# Editing a nanobody against a Ras association domain-containing protein

A tryptophan side chain, projecting from a strand of the target, marks a site that also includes valines, a phenylalanine and several charged residues. The target is a Ras association domain-containing protein from Obtectomera, possibly a single domain of it, and the binder is a 120-residue nanobody. Every structure and binding effect described here is computed rather than measured.

Target sequence: MIVRVWCESGAGWAPTHVPVTPHTSCRDVLDCCREPGDEPCLLFSVHPTHGVHVLRDTELPLEVASALGPEVQFVLKYIDGEYK

Starting nanobody: QVQLVESGGGVVQPGRSLRLSCAASGFAFITLSEGWYRQAPGKQRELVASIISGAGSINYADSVKGRFTISRDNSKNTMYLQMNSLKPEDTAVYYCAKDAFSSYSGETYWGQGTQVTVSS

Predicted complex (target, then binder):
Amino acid sequence: MIVRVWCESGAGWAPTHVPVTPHTSCRDVLDCCREPGDEPCLLFSVHPTHGVHVLRDTELPLEVASALGPEVQFVLKYIDGEYK
Amino acid sequence: QVQLVESGGGVVQPGRSLRLSCAASGFAFITLSEGWYRQAPGKQRELVASIISGAGSINYADSVKGRFTISRDNSKNTMYLQMNSLKPEDTAVYYCAKDAFSSYSGETYWGQGTQVTVSS
């Protein structure tokens, strides 16, 4: 199974296609998509009616996609500064 | 699609205040993040302040913490930057930006910029 992740970069947003299994975690997806280094980043789900959610490391992207349906977008964004 | 228009820039003396506005117009796009950036002549564009939807987080560059406040009026679809205790180092073109996603695309949208000049 493949999930598409919009990854933030210096050139804007680029899709990365990540092969996943039902056991693949959001942490695994984040690690697959991020640039090498220690810059903090978060994985989000974005949906036109369900809104924006920060995906926790232990969440499963295939379960999220099944629950929200085909309009969900997965997005990797690098964090600028401190978040509460 | 999405259009962002900054306003409120100008020329002011050090220690004074300005409030920038960013009016957004567009269609049913989900905003992931929105914020203010600035670029001084000969320098790279830098983040000033941002809001990330869903996370409820507000972030500031260290150089503006305690002096600048980002806010949003959802009824007017407008974001603000209140800039207090302005310094000559704050002189720049200020841009608002939004990271917005539809069911098939994602993009960062930028305004045209508004000049802020702090000089005696």

Residues are numbered sequentially along each chain, not by an antibody scheme. That tryptophan, target W13, initially meets binder D99, F101 and T108 in CDR3, while CDR1 and CDR2 lie against target residues including F44, V46 and V52. Each design is made from, and compared with, the best sequence so far, called the parent sequence.

## Y104W

Predicted affinity with Y104W shows no real departure from the parent sequence. The CDR3 tyrosine only grazes target W6 and Q73, and tryptophan does likewise while brushing R4. The larger ring apparently finds little to bury, and the edit is not kept.

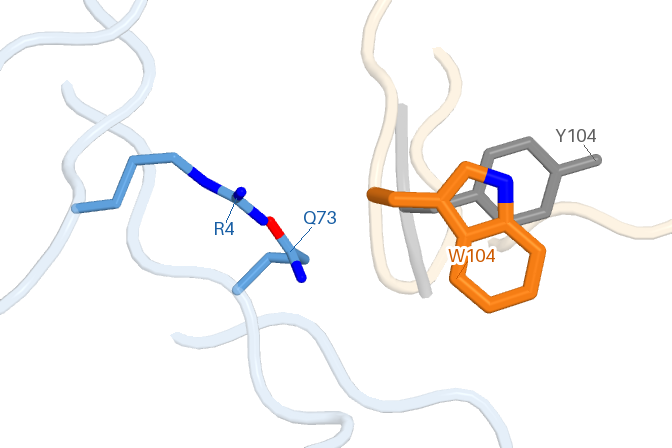
Y104W near target R4 and Q73, with the old side chain gray, the new one orange and target residues blue. Only one of the repeated predictions is pictured each time, with dashes for its possible hydrogen bonds; some don't hold up in repeat predictions, and the text doesn't count them.

## I52A

The binder with I52A should bind far less avidly than the parent sequence. In CDR2, I52 rests against target F44, whereas the alanine design cannot be placed reliably on the target. The branched hydrocarbon probably provides essential cover for that aromatic ring, and I52 stays.

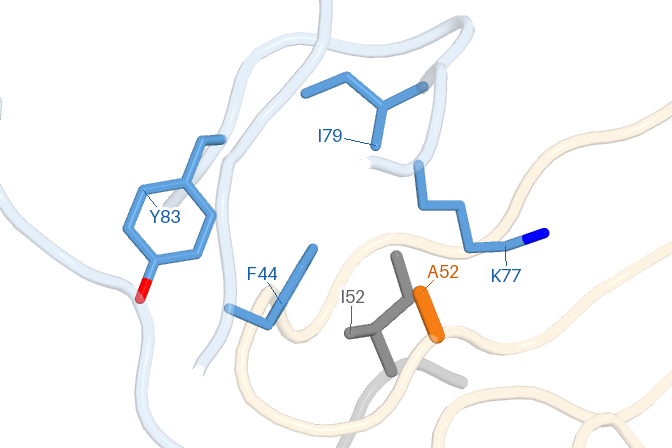
I52A beside target F44, K77, I79 and Y83.

## S57T

Carrying S57T, the binder is predicted to bind much like the parent sequence. Serine and threonine at this CDR2 position both lie against target Y83, so the added methyl group seems to matter little. Serine is retained.

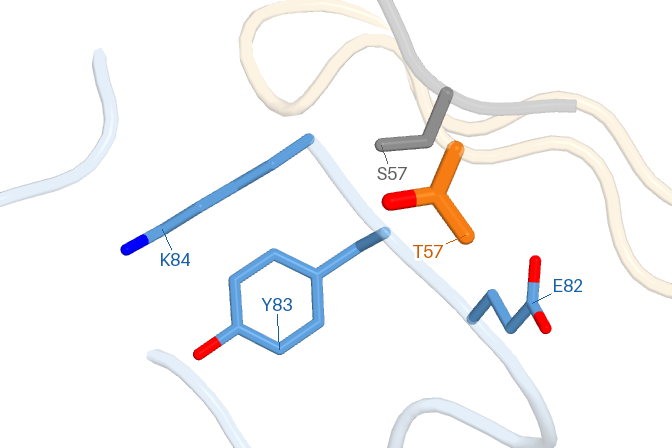
S57T beside target E82, Y83 and K84.

## E107K

Relative to the parent sequence, E107K makes the modelled interaction stronger. Both side chains merely skim target W13, so direct contact does not explain the gain. Nearby in CDR3, S102 gains a backbone hydrogen bond to target R4, F101 reaches target Q73, and S103 changes how it bonds to Q73. Contacts with target D80 and Y83 lapse. The charge reversal may help the loop settle, and it is carried forward.

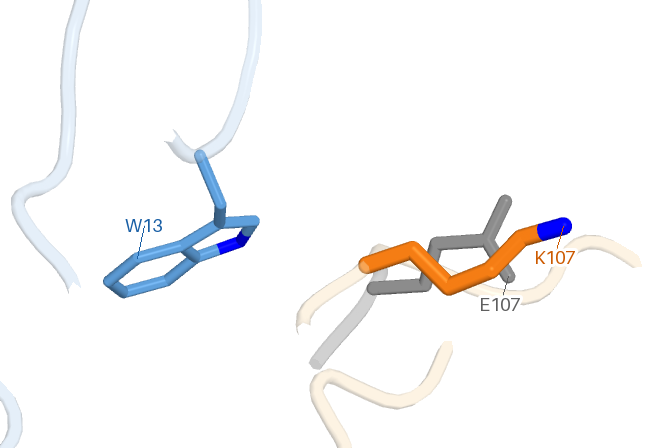
E107K near target W13.

## A55W and S105T

Predicted affinity with A55W and S105T improves over the parent sequence. In CDR2, A55 scarcely reaches target F44 and V54, while tryptophan lies against L42 and V54. Binder position 105 stays in marginal contact with target W6. Covering the hydrophobic patch is a plausible source of the gain, although the edits are not tested separately. Both are kept.

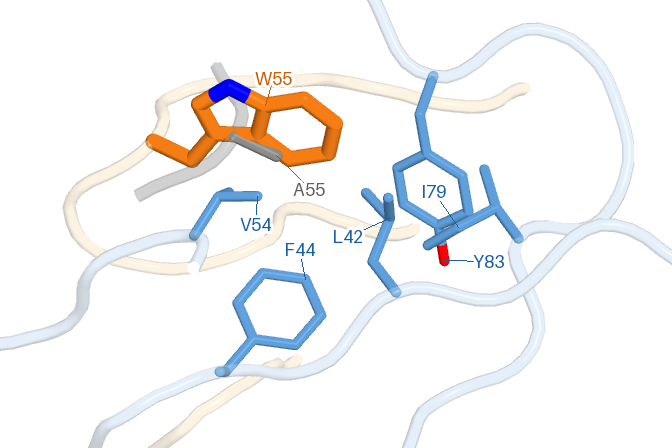
A55W among target L42, F44, V54, I79 and Y83.

## W55Y and S102L

The binder with W55Y and S102L is expected to bind far less avidly than the parent sequence. Tyrosine still covers target L42 and V54 and adds F44 and I79. In CDR3, the backbone hydrogen bond from S102 to target R4 disappears, and leucine finds no lasting partner. Either edit could be responsible, and neither is kept.

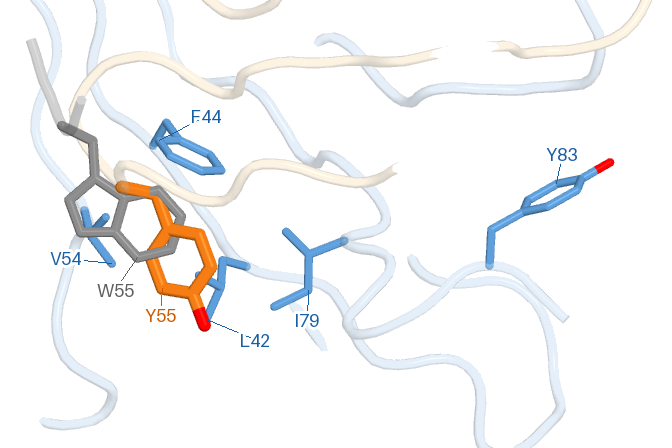
W55Y among target L42, F44, V54, I79 and Y83.

## G54Y

Carrying G54Y, the binder is predicted to bind worse than the parent sequence. The CDR2 glycine hardly meets target V52, whereas tyrosine spreads over V52, H53 and V54. Meanwhile, binder L32 loses target V46. The loop may need the small size or backbone freedom of glycine, which remains.

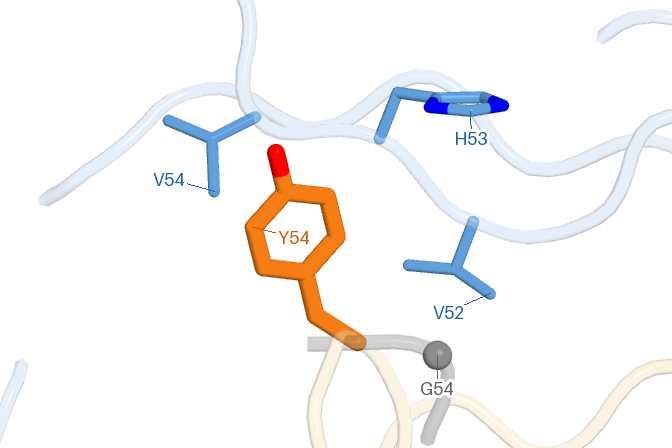
G54Y beside target V52, H53 and V54.

## G106P

Relative to the parent sequence, G106P makes the computed interaction much stronger. Glycine only brushes target W6 and W13, while proline sits against both. Its ring suits flat aromatic surfaces and may also stiffen CDR3.

The binder shifts on the target, bringing its Y37, L47 and I52 against target K84, D80 and I79, respectively. Binder L32 leaves target V46 and V75, and binder F101 leaves target W6. G106P joins the parent sequence.

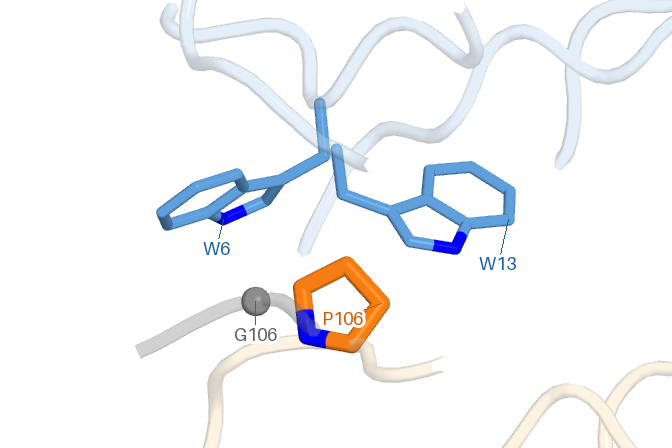
G106P beside target W6 and W13.

## L32D

Predicted affinity with L32D declines steeply from the parent sequence. In CDR1, L32 nestles against target W13, F44 and K77, but with aspartate no dependable binding arrangement emerges. Burying a carboxylate among aromatic rings probably costs more than the nearby lysine can repay. Leucine stays.

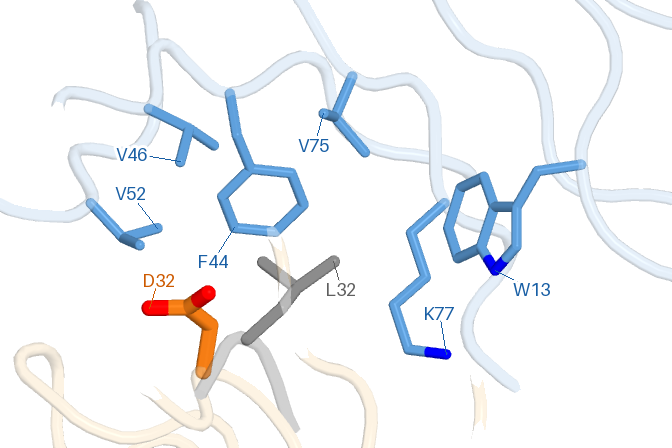
L32D among target W13, F44, V46, V52, V75 and K77.

## D99W

The binder with D99W should bind far less avidly than the parent sequence. Although close to the like-charged target E8, D99 in CDR3 forms salt bridges with target K77 and K84 and touches W13. Tryptophan leaves the binder's placement uncertain. Lost charge pairing and added bulk may both contribute, and the edit is dropped.

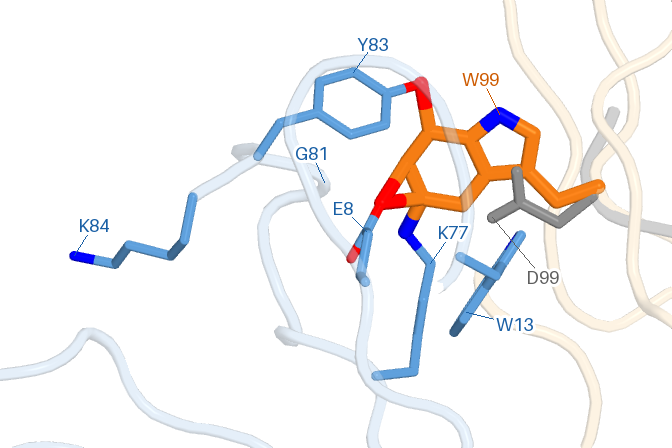
D99W among target E8, W13, K77 and K84.

## F29W and D99N

Carrying F29W and D99N, the binder is predicted to bind much worse than the parent sequence. Either ring at CDR1 position 29 meets target P48. Asparagine preserves contact with target W13 but loses the salt bridges, and binder Y37, I52 and W55 also lose some packing. Because asparagine is close to aspartate in size, the result suggests that charge matters, though F29W may share the blame. Neither edit is kept.

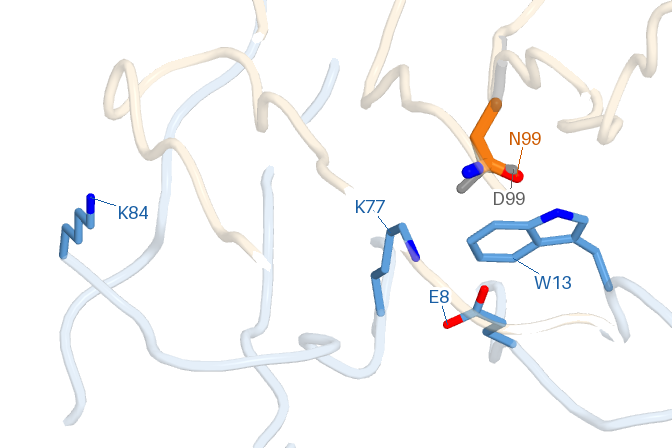
D99N among target E8, W13, K77 and K84.

## G54H

Relative to the parent sequence, G54H makes the modelled interaction much weaker. Unlike glycine, histidine presses against target V52 and H53 and hydrogen-bonds to the V52 backbone. However, its CDR2 neighbours S53 and W55 lose target V52 and L42, respectively. As with tyrosine, a large side chain here seems to disturb packing elsewhere, so glycine stays.

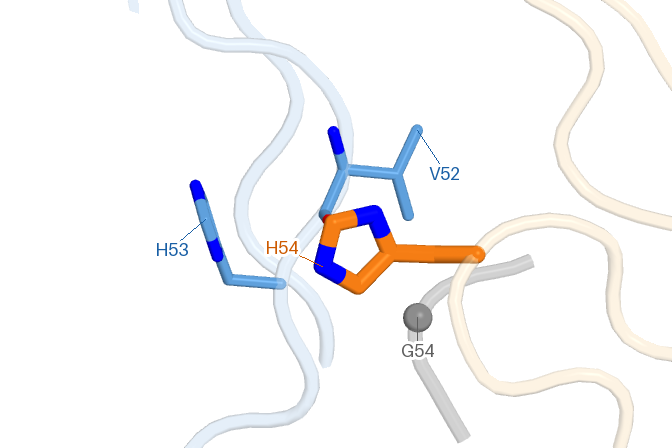
G54H beside target V52 and H53.

## T105I

Predicted affinity with T105I declines from the parent sequence. The CDR3 threonine now rests on target W6, as does isoleucine. Elsewhere, binder Q44 and E46 gain target Y83, while binder L47 and T108 lose target D80 and K84, respectively. These exchanges offer no clear explanation, and T105 is retained.

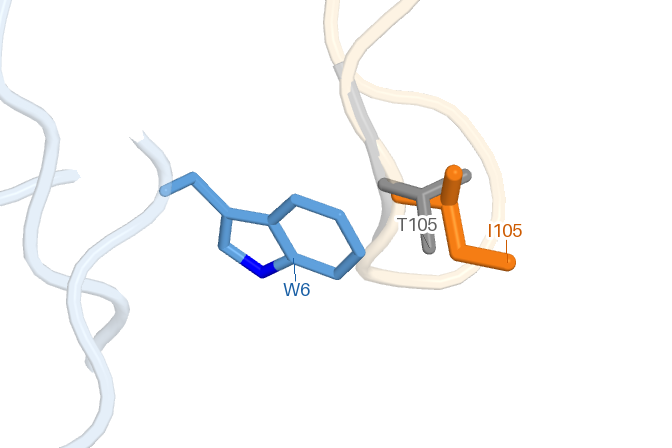
T105I beside target W6.

## I30Y

The binder with I30Y is expected to bind far less avidly than the parent sequence. In CDR1, I30 fits against target V46, H47 and P48. Tyrosine keeps these, reaches G51 and V52, and hydrogen-bonds to the target backbone. Yet binder F29, Y37 and I52 lose target P48, K84 and K77, respectively, suggesting that accommodating the ring compromises the wider fit. The edit is dropped.

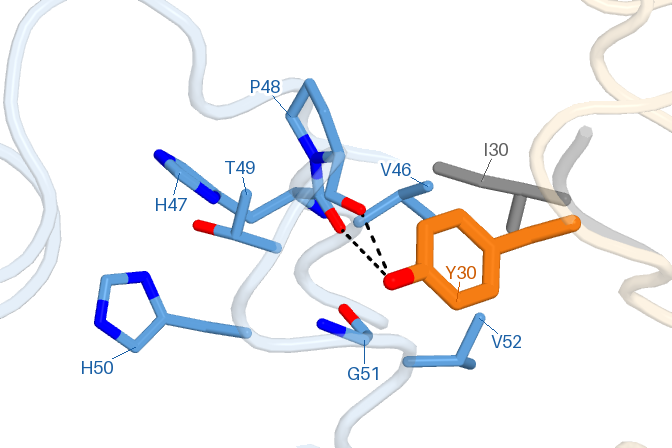
I30Y along the target segment from V46 to V52.

## S50L and F101M

Carrying S50L and F101M, the binder is predicted to bind worse than the parent sequence. In CDR2, serine scarcely meets target I79, whereas leucine engages I79 and K77. In CDR3, methionine keeps the phenylalanine's contacts with target V46 and Q73 but loses V75. Binder L32 also parts from target K77. Ring loss or crowding near the lysine could be the cause, and neither edit is kept.

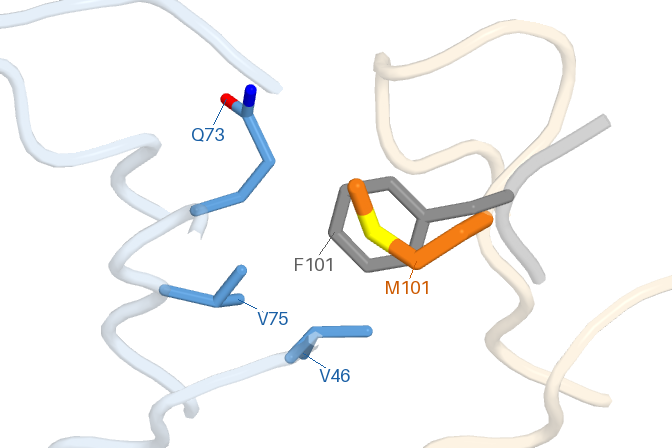
F101M beside target V46, Q73 and V75.

## Y104K and T108Q

Relative to the parent sequence, Y104K and T108Q make the computed interaction far weaker. Binder Y104 now hydrogen-bonds to target E71, while binder T108 hydrogen-bonds to target W13 and leans on K84. Their replacements make only glancing contacts, and lysine forms no salt bridge with E71. The lost bonds plausibly matter, but their effects cannot be separated. Both edits are discarded.

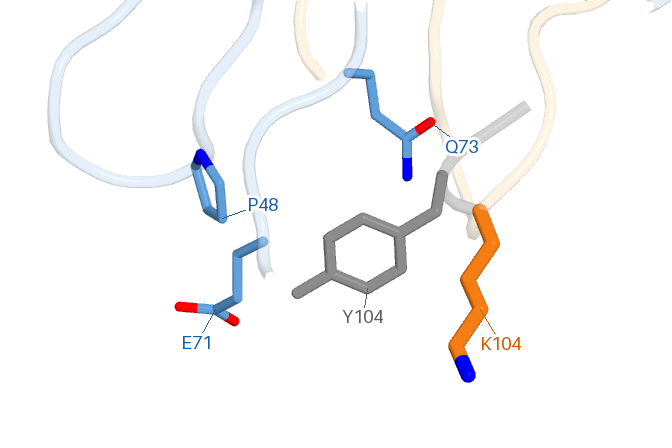
Y104K near target P48, E71 and Q73.

## T31E

Predicted affinity with T31E falls below that of the parent sequence. Both residues at this CDR1 position make minimal contact with target V52, which binder L32 now reaches. The contacts do not account for the decline, and threonine stays.

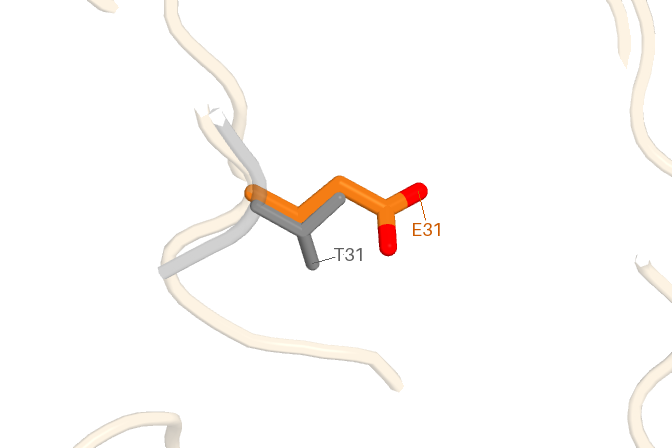
T31E, with no target residue close enough to be drawn.

## L32F

The binder with L32F should bind much less avidly than the parent sequence. Phenylalanine retains target W13 and F44 and adds V46, V52 and V75, but gives up K77. The binder shifts, and its F29, Y37 and I52 lose target P48, K84 and I79, respectively. The ring is probably too bulky for the existing fit, and it is not kept.

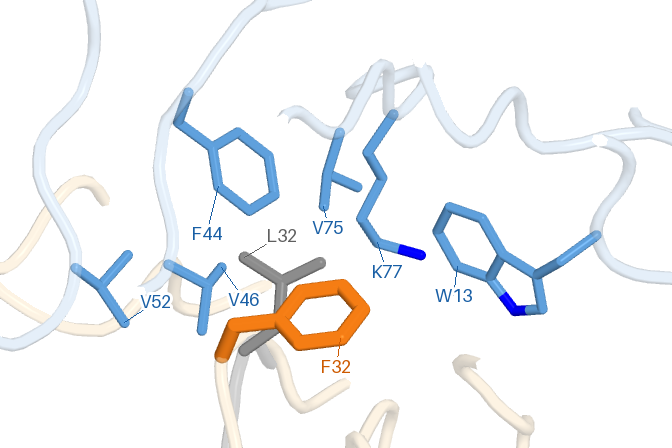
L32F among target W13, F44, V46, V52, V75 and K77.

## The design with A55W, S105T, G106P and E107K

The best design carries these four edits. It is predicted to bind far better than the starting nanobody, and its interface is modelled with confidence.

Final sequence: QVQLVESGGGVVQPGRSLRLSCAASGFAFITLSEGWYRQAPGKQRELVASIISGWGSINYADSVKGRFTISRDNSKNTMYLQMNSLKPEDTAVYYCAKDAFSSYTPKTYWGQGTQVTVSS

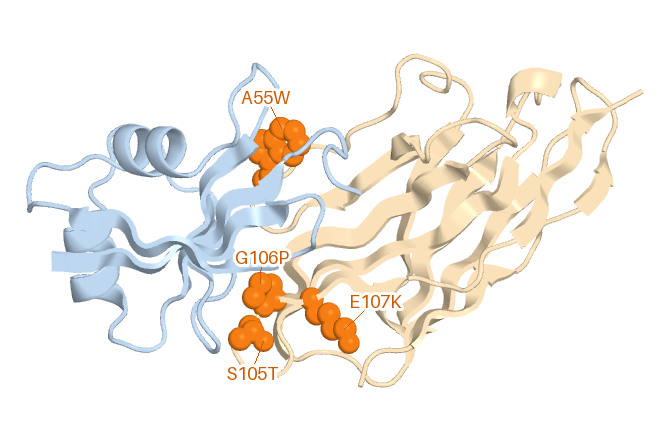
The whole final complex, with the target pale blue, the binder pale orange and side chains that differ from the start as orange spheres.

The predictions favor a binder that covers the target's hydrophobic strands with closely fitted side chains. Aliphatic I30, L32 and I52 serve the surface around target V46 and F44, and proline at binder position 106 lies against target W6 and W13. Binder W55 over target L42 and V54, and binder F101 over target V75, also appear suitable, although that evidence comes from paired edits.

The favored polar arrangement places binder D99 against target K77 and K84, probably supported by hydrogen bonds from binder Y104 and T108 to target E71 and W13. Lysine at binder position 107 and threonine at 31 and 105 are preferred for less evident reasons.

The predictions disfavor shrinking binder I52 to alanine, placing a carboxylate at position 32, removing the one at 99, or introducing rings at 30, 32 or 54. Those rings gain local contacts while the design loses others, so this target appears to reward added bulk only where it suits the fit of the whole interface.